Mutations in an antibody Fv modelled against the phage PhiH1 repressor

The target is the phage PhiH1 repressor protein from Halobacteria, or possibly one domain of it. Its binding site combines an acidic patch with a neighbouring surface of nonpolar side chains and an arginine. Every structure and binding effect described here is computed, and none has been measured.

Target sequence: MTQMRRMGRWMYTVDERILEHLSEEAWASPSTMEAESEFQQLGADSEYIEQRCGQLVERELVAPIINGGRMYEITRWGLAYLRGDLDASHLQKWGRY

Starting Fv: VH: QVQLVQSGAEVKKPGSSVKVSCKASGGTDISKQISWVRQAPGQGLEWMGWIRLSSGKTNYAQKFQGRVIITADESSNTAYMELNSLKSEDTAVYYCAKLVLEAPPDPNDLSVNLYFIWGQGTMVTVSS VL: DIVLTQTPLSLPVSLGDQASISCRSSQSVFQGDNFSFIHWYLQKPGQSPKLLIYKVSNRASGVPDRFSGSGSGTDFTLKISRVEAEDLGVYFCSQTASGGIMTFGAGTKLELK

Backbone model:
């Protein structure tokens, strides 16, 4: 087993499935993730997955692909989280108001 | 660095089966997805399927559905591809490959470099 | 099913020439749930394929800047601004679709005249 991940209180189980999926397939849309068995087991539809992608983007664990529509890719911080090298409880929303 | 090492070349008779191994080693790679791709002599590349070593989840190309079985041993980071009912048309080099996502050296760069790492290939010859 | 059509299949060149290889996808890469990106590989004789360009235009690490990728919709191009001997071999375009399905073009052999 790798290092334990350090989840933030803001995170849900689906957030980890998103990061894991993007670490395997490099990029994906909420629609294509919704079709995967691990997302269906959570009852996560594409609208919910998209909302969670937004939260991951605000904390820079995920980035949207410009010119890719509603496509997302993992960042270095997202990879660090999955390795247990990043404490997600210290991540803050950026530049909101 | 991540390396993929495959089992050695094989000569098979028509109607038999072959099982090729692919061991991932080195690096701190967290991705566990291994793809299998073959190349007949003088021909292009043909995707056969993939496996995630951590879960055993697979996805097979329609052409090989029912003839290919891809399995894994997570404890050894090894994937296996078994192709059944071999024909002379199955003579090819069989590759395993994986996507590796790696952070760039600059810690302020949030992007991720993308590598495809390929095994050395395994020649499978099916002779009548 | 997605089909990638490469042209030309053989491209004879002299060293120092520009080279241009085309890849046409049977489906747009940004169309609904049928979404994917084009990648480019070089395979030298007796070697496994090596990634040159990913996501249409991004050079893989260590790839010289004489390689560039472009395109959109269904039409994609790999260009080599000045061919060197180490560039000879077979070039493949590839598309990774939803579910991790990989499709490859038939290849373009870059060879000396």

Numbering is sequential along each chain. Binder residues carry VH or VL, and residues without a prefix belong to the target. In the starting model, CDR-H1 and CDR-H2 meet the glutamates E24, E25, E36 and E38, CDR-H3 runs along T75, R76, W77 and L79, and both chains contact W27. Each variant is built on, and compared with, the best design so far, called the working design.

1. With VH L101I, VH P104I and VL F35W, predicted binding is reduced. VH I101 keeps S23 and L79 but loses A26, and VH I104 lacks the backbone hydrogen bond that proline made to R76. VL W35 gives up G68 and M71 and only grazes W27, so the larger ring may fit poorly.

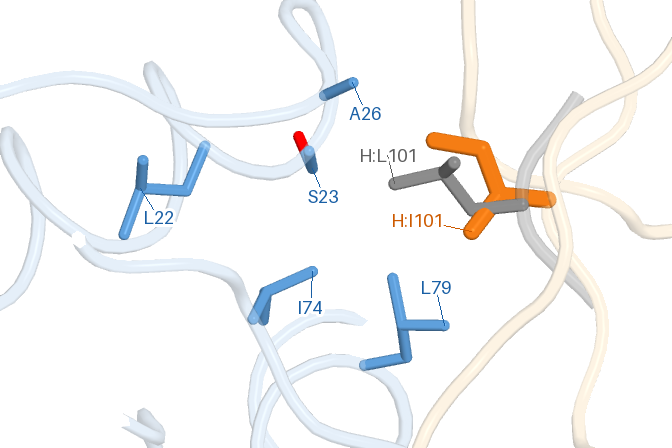
VH L101I near target S23, A26 and L79, with the old side chain gray, the new one orange and target residues blue. Each close-up shows one of several predicted models, with close polar atoms joined by dashes; the text counts only contacts that most of the models share.

2. The combination of VH S31D, VH L110I and VL G99A is expected to hurt, and the Fv adopts a different pose. VH D31 loses the hydrogen bond to E24, plausibly through charge repulsion. VH I110 loses leucine's contacts with E60, R76 and W77, including a main-chain hydrogen bond with R76. VL position 99 remains peripheral.

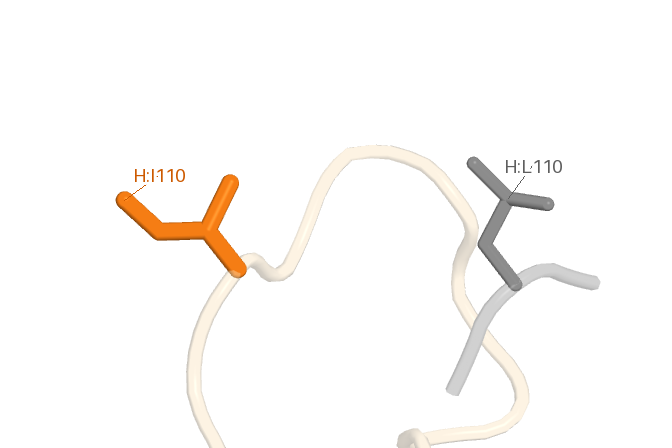
VH L110I, with the old binder laid onto the new pose and no target residue close enough to draw.

3. For VH L101I, VH N108S, VH D109R and VL S98A, the modelled interaction gets stronger. VH I101 retains S23 and A26 but not L79. VH S108 stays off the target, VH R109 preserves the backbone bond to R76, and VL A98 still touches T32. Nearby, VH P104, VH L110 and VH L114 gain packing against R76, T75 and A26, respectively, while VH I30 loses R83 and VH L110 its packing against R76.

CDR-H3 may sit better, and the added positive charge may suit an acidic target, but no single mutation can be credited. All four enter the working design.

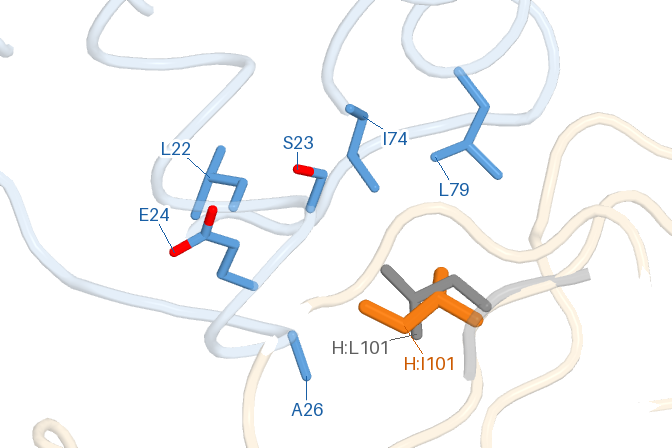
VH L101I beside target S23, E24, A26 and L79.

4. VH D106E, VH P107R, VH R109K and VH V112T give a variant that is far inferior by the score. Backbone bonds to R76 persist at VH 106 and VH 109, and VH T112 still meets T75 and L79, although VH P104 stops packing against R76. These small differences do not explain so large a drop.

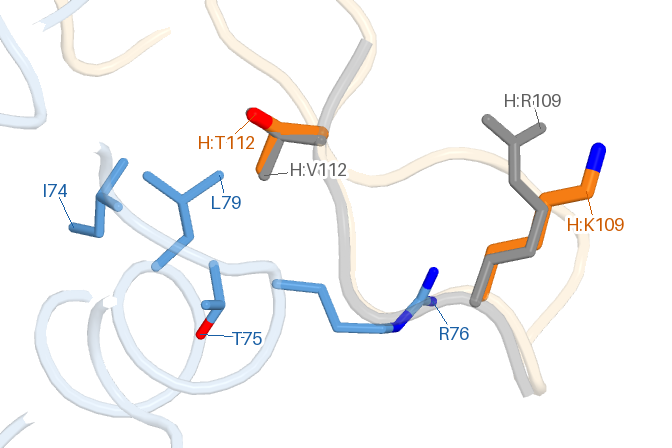
VH V112T and VH R109K with target T75, R76 and L79.

5. With VH R52N, VH I101R, VH A103Q and VH V112M, predicted binding is greatly reduced. VH N52 replaces salt bridges to E24, E25 and E36 with a hydrogen bond to E24. VH R101 bonds to the backbone of L22, S23 and E25, VH Q103 loosens from R76, and VH M112 moves from T75 and L79 to R76.

VH P104 and VH D106 lose their bonds to R76, while VH P107 gains one and VH S111 bonds to E73. The new bonds apparently cannot offset the losses.

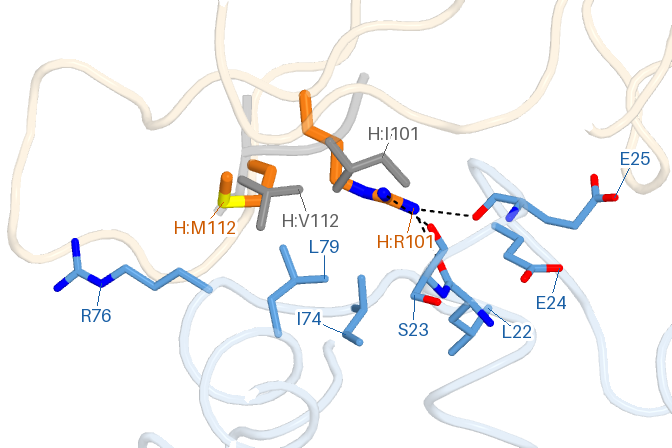
VH I101R and VH V112M near target L22, S23, E25 and R76.

6. The variant carrying VH S31N, VH E102R, VH L110Y and VL F37H is expected to be a much weaker binder. It cannot be placed reliably, so its contacts are unknown. Previously, VH L110 lay against E60, T75 and W77, and VL F37 against W27 and I65, while the other two positions were marginal. Bulkier or more polar replacements may disturb this packing.

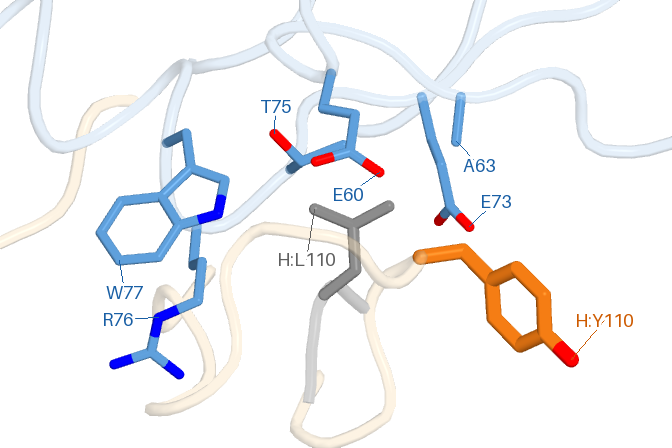
VH L110Y, laid onto the earlier design's pose, with target E60, T75, R76 and W77.

7. After VH R52S, VH I101P and VH L110M, the modelled interaction gets much weaker, and the binding orientation is uncertain. Serine cannot replace arginine's salt bridges, and proline may distort CDR-H3 beside S23 and A26. Methionine also changes the side chain at the main-chain link to R76.

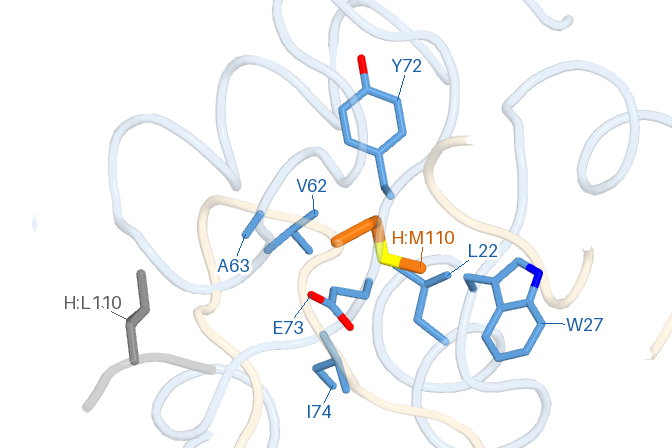
VH L110M, laid onto the earlier design's pose, with target W27, A63, E73 and I74.

8. VH S31N, VH D106N and VH P107R are together expected to hurt greatly. No dependable complex emerges, although of the original residues only VH D106 had a firm contact, its backbone bond to R76. Altered loop shape, or added positive charge near R76, is a possible cause.

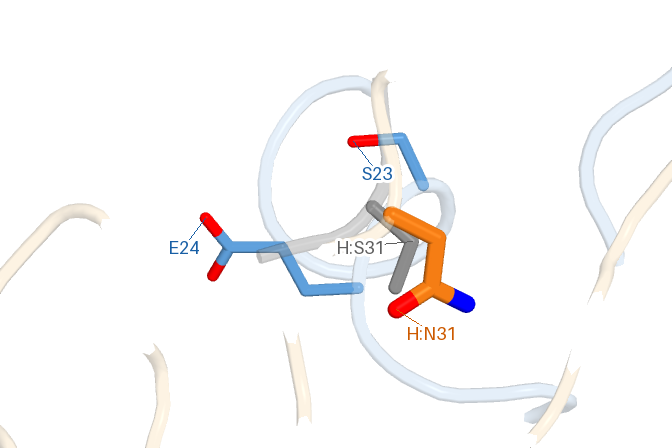
VH S31N beside target S23 and E24.

9. With VH K57F, VL F35R and VL F37L, the variant is inferior by the score. Uncharged VH F57 loses the salt bridge to E36. VL R35 keeps I66 and M71, but the smaller VL L37 holds W27 without reaching I65. Contacts of VH I30 with S23 and VL F30 with I66 also disappear, suggesting losses on both chains.

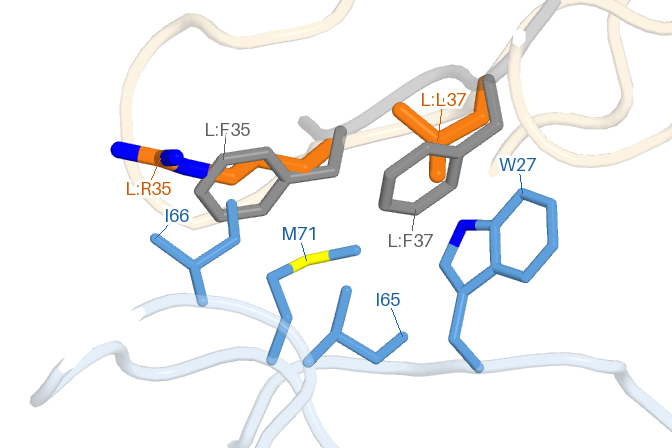
VL F35R and VL F37L with target W27, I65, I66 and M71.

10. For VH P107W, VL D33L and VL G99Q, predicted binding is sharply reduced. VL D33 had bonded to S29 and S31 and formed a salt bridge with R70, whereas leucine lies at A63 and E73 in a shifted pose. The other two positions stay marginal. VH V112 gains R76, but VH P104 stops packing there, VH D106 loses its bond, and VH L99 leaves A26. The aspartate may help position the Fv.

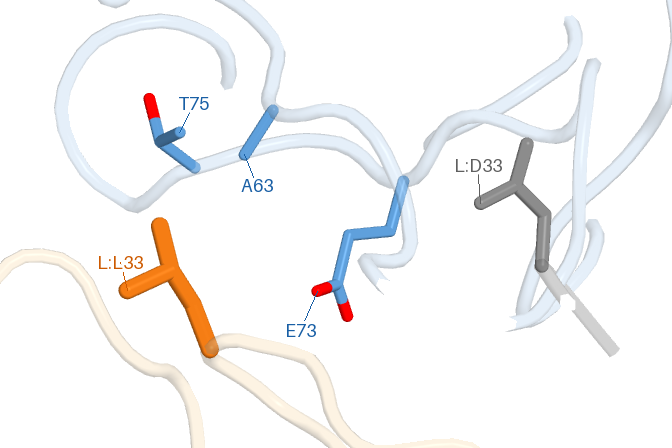
VL D33L, with the old binder laid onto the new pose, near target A63, E73 and T75.

11. VH Q33L, VH L99V, VL F30Y and VL F37Y yield what is expected to be a far weaker binder, with no trustworthy placement. VH L99 had contacted E25 and A26, VL F30 I66, and VL F37 W27 and I65. A shorter side chain and added hydroxyls may spoil this fit, while VH L33 offers nothing polar to the nearby glutamates.

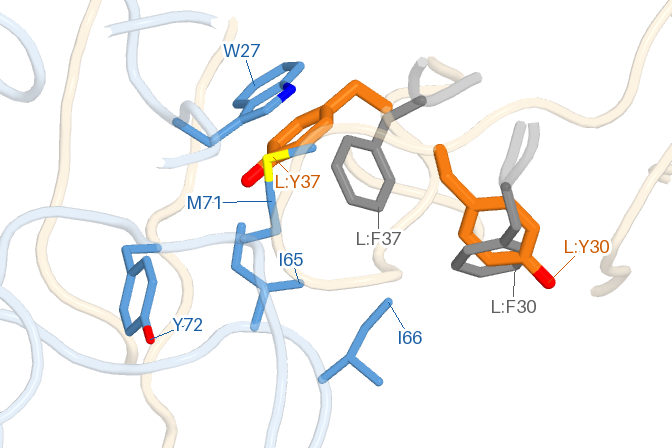
VL F37Y and VL F30Y, laid onto the earlier design's pose, with target W27, I65 and I66.

12. With VH I101V, VH R109V and VL F37L, the modelled interaction gets weaker. VH V101 trades S23 and A26 for L79, and VL L37 again misses I65. VH V109 keeps the backbone bond to R76, as every residue tried there does. VH P104 and VL T96 lose packing against R76 and W27, respectively, consistent with a looser fit.

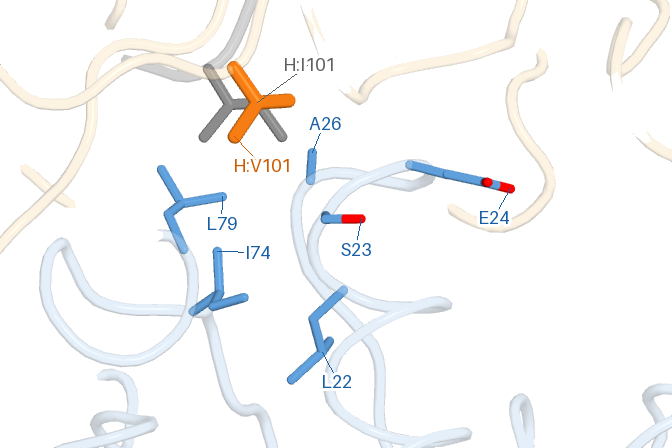
VH I101V near target S23, A26 and L79.

13. The set VH S31N, VH Q33R and VH V112P is expected to hurt. VH N31 now rests against E24, VH R33 gains a salt bridge to E25, and VH S111 bonds to E73. However, VH P112 largely surrenders valine's hold on T75 and L79, while VH I30 loses L79, VH L110 loses E60 and VL T96 loses W27. The lost packing probably outweighs the gains.

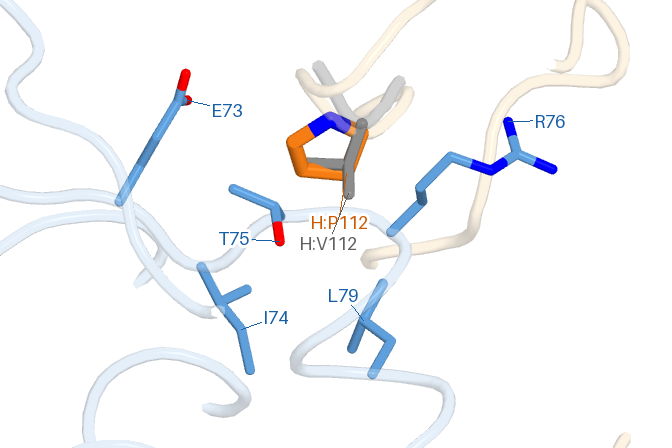
VH V112P with target E73, I74, T75 and L79.

14. With VH I30V, VH S31L and VH R52N, predicted binding is heavily reduced and the pose is unresolved. VH I30 had touched S23 and L79, and VH S31 was marginal. Removing the charge of VH R52 is a likely contributor, since all variants lacking it fare much worse, though none isolates it.

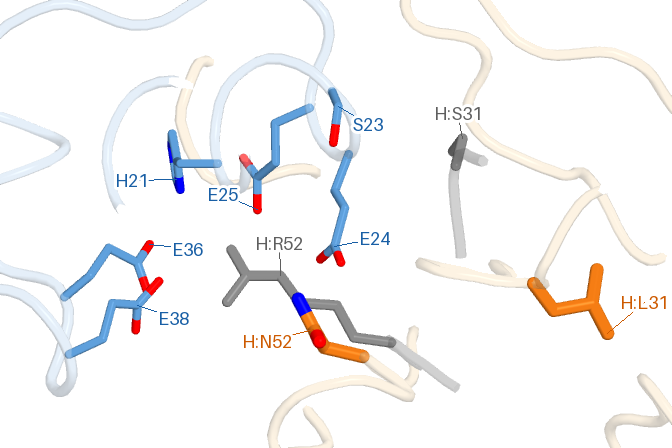
VH R52N and VH S31L, laid onto the earlier design's pose, with target E24, E25, E36 and E38.

15. VH S54A, VH L114G and VL F37H make a variant far inferior by the score, without a reliable pose. Alanine lacks the hydroxyl available for bonding to E24, and glycine removes the side chain that covered A26 and W27. Histidine puts a more polar ring beside W27, which may thus lose support from both chains.

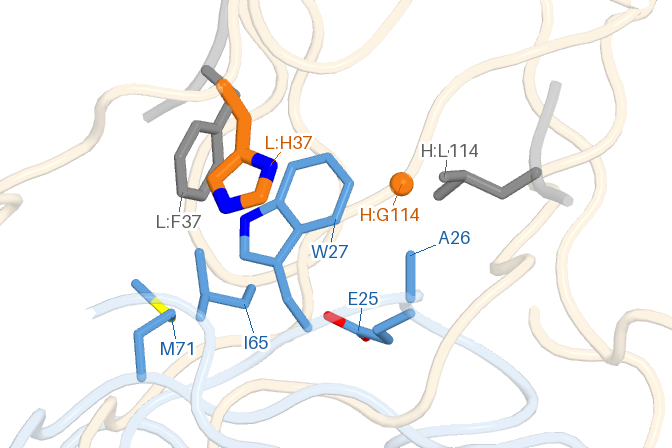
VL F37H and VH L114G, laid onto the earlier design's pose, with target A26, W27 and I65.

16. With VH Q33R, VH S55R and VH S111Y, predicted binding is improved. VH R33 turns a faint contact into a salt bridge with E25. The two serines had no lasting contacts, but VH R55 now pairs with E24 and E38, and VH Y111 rests on A63. VH I30 loses S23 and L79, and VH L110 loses W77.

Long, positive side chains plausibly suit the glutamate cluster, although the same VH R33 bridge did not rescue variant 13. All three mutations enter the working design.

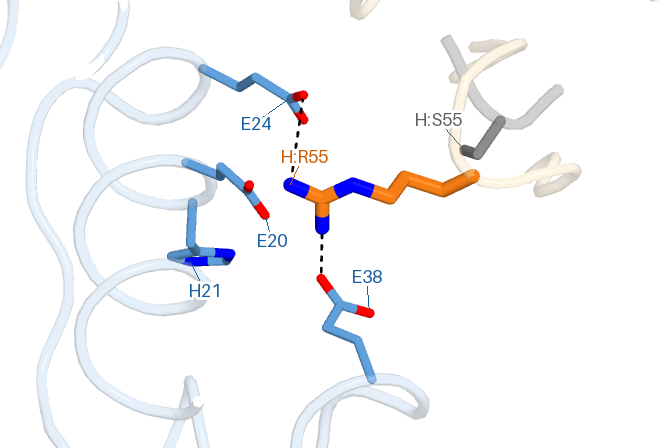
VH S55R with target E20, H21, E24 and E38.

17. For VH K32T, VH L99G and VL F35R, the modelled interaction gets much weaker. The shorter VH T32 nearly loses E24, VH G99 loses A26, and VL R35 leaves M71 for a salt bridge with E25 in a shifted pose. The VH R55 bridge to E38, the VH R109 bond to R76 and the VH L114 contact with A26 also vanish. An extra salt bridge apparently does not compensate.

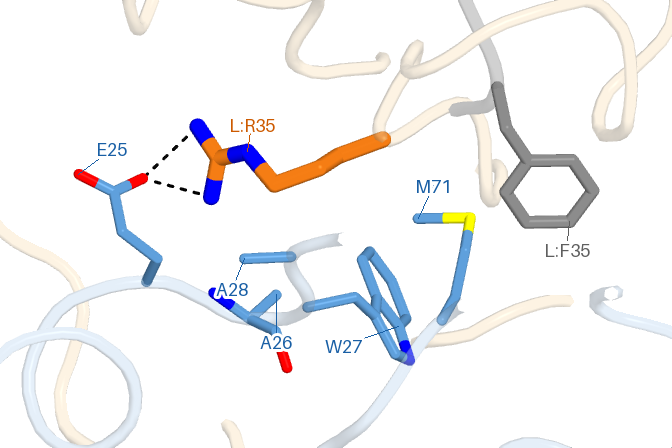
VL F35R, with the old binder laid onto the new pose, near target E25, W27 and M71.

The best design overall is variant 16, which carries VH Q33R, VH S55R, VH L101I, VH N108S, VH D109R, VH S111Y and VL S98A. Its predicted binding is greatly improved over the start, and its interface is modelled with moderate confidence.

Final Fv: VH: QVQLVQSGAEVKKPGSSVKVSCKASGGTDISKRISWVRQAPGQGLEWMGWIRLSRGKTNYAQKFQGRVIITADESSNTAYMELNSLKSEDTAVYYCAKLVIEAPPDPSRLYVNLYFIWGQGTMVTVSS VL: DIVLTQTPLSLPVSLGDQASISCRSSQSVFQGDNFSFIHWYLQKPGQSPKLLIYKVSNRASGVPDRFSGSGSGTDFTLKISRVEAEDLGVYFCSQTAAGGIMTFGAGTKLELK

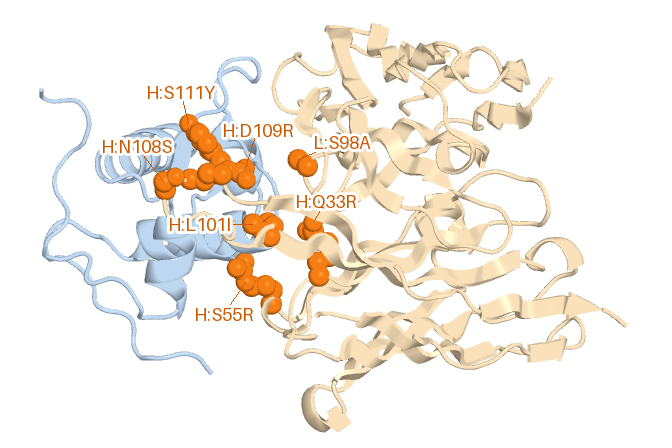
The final complex, with the target pale blue, the binder pale orange and side chains that differ from the start as orange spheres.

The predictions favor long, positive side chains at VH 33, VH 52, VH 55 and VH 57, facing E24, E25, E36 and E38. They also favor a CDR-H3 that bonds to R76 through its backbone at VH 104, VH 106, VH 109 and VH 110, with VH P107 retained. Nonpolar packing comes from VH L99 and VH L114 at A26, VH I101 at S23, VH L110 and VH V112 at T75, and VH Y111 at A63. On the light chain, the preferred residues are VL F37 against W27 and I65, VL F35 against M71, and a polar VL D33 at S31.

Because the mutations come in groups, these assignments are inferences. The predictions argue against removing positive charge from the acidic patch, shrinking or adding polarity to the residues around A26 and W27, and replacing VH P107, VH L110 or VH V112, even conservatively.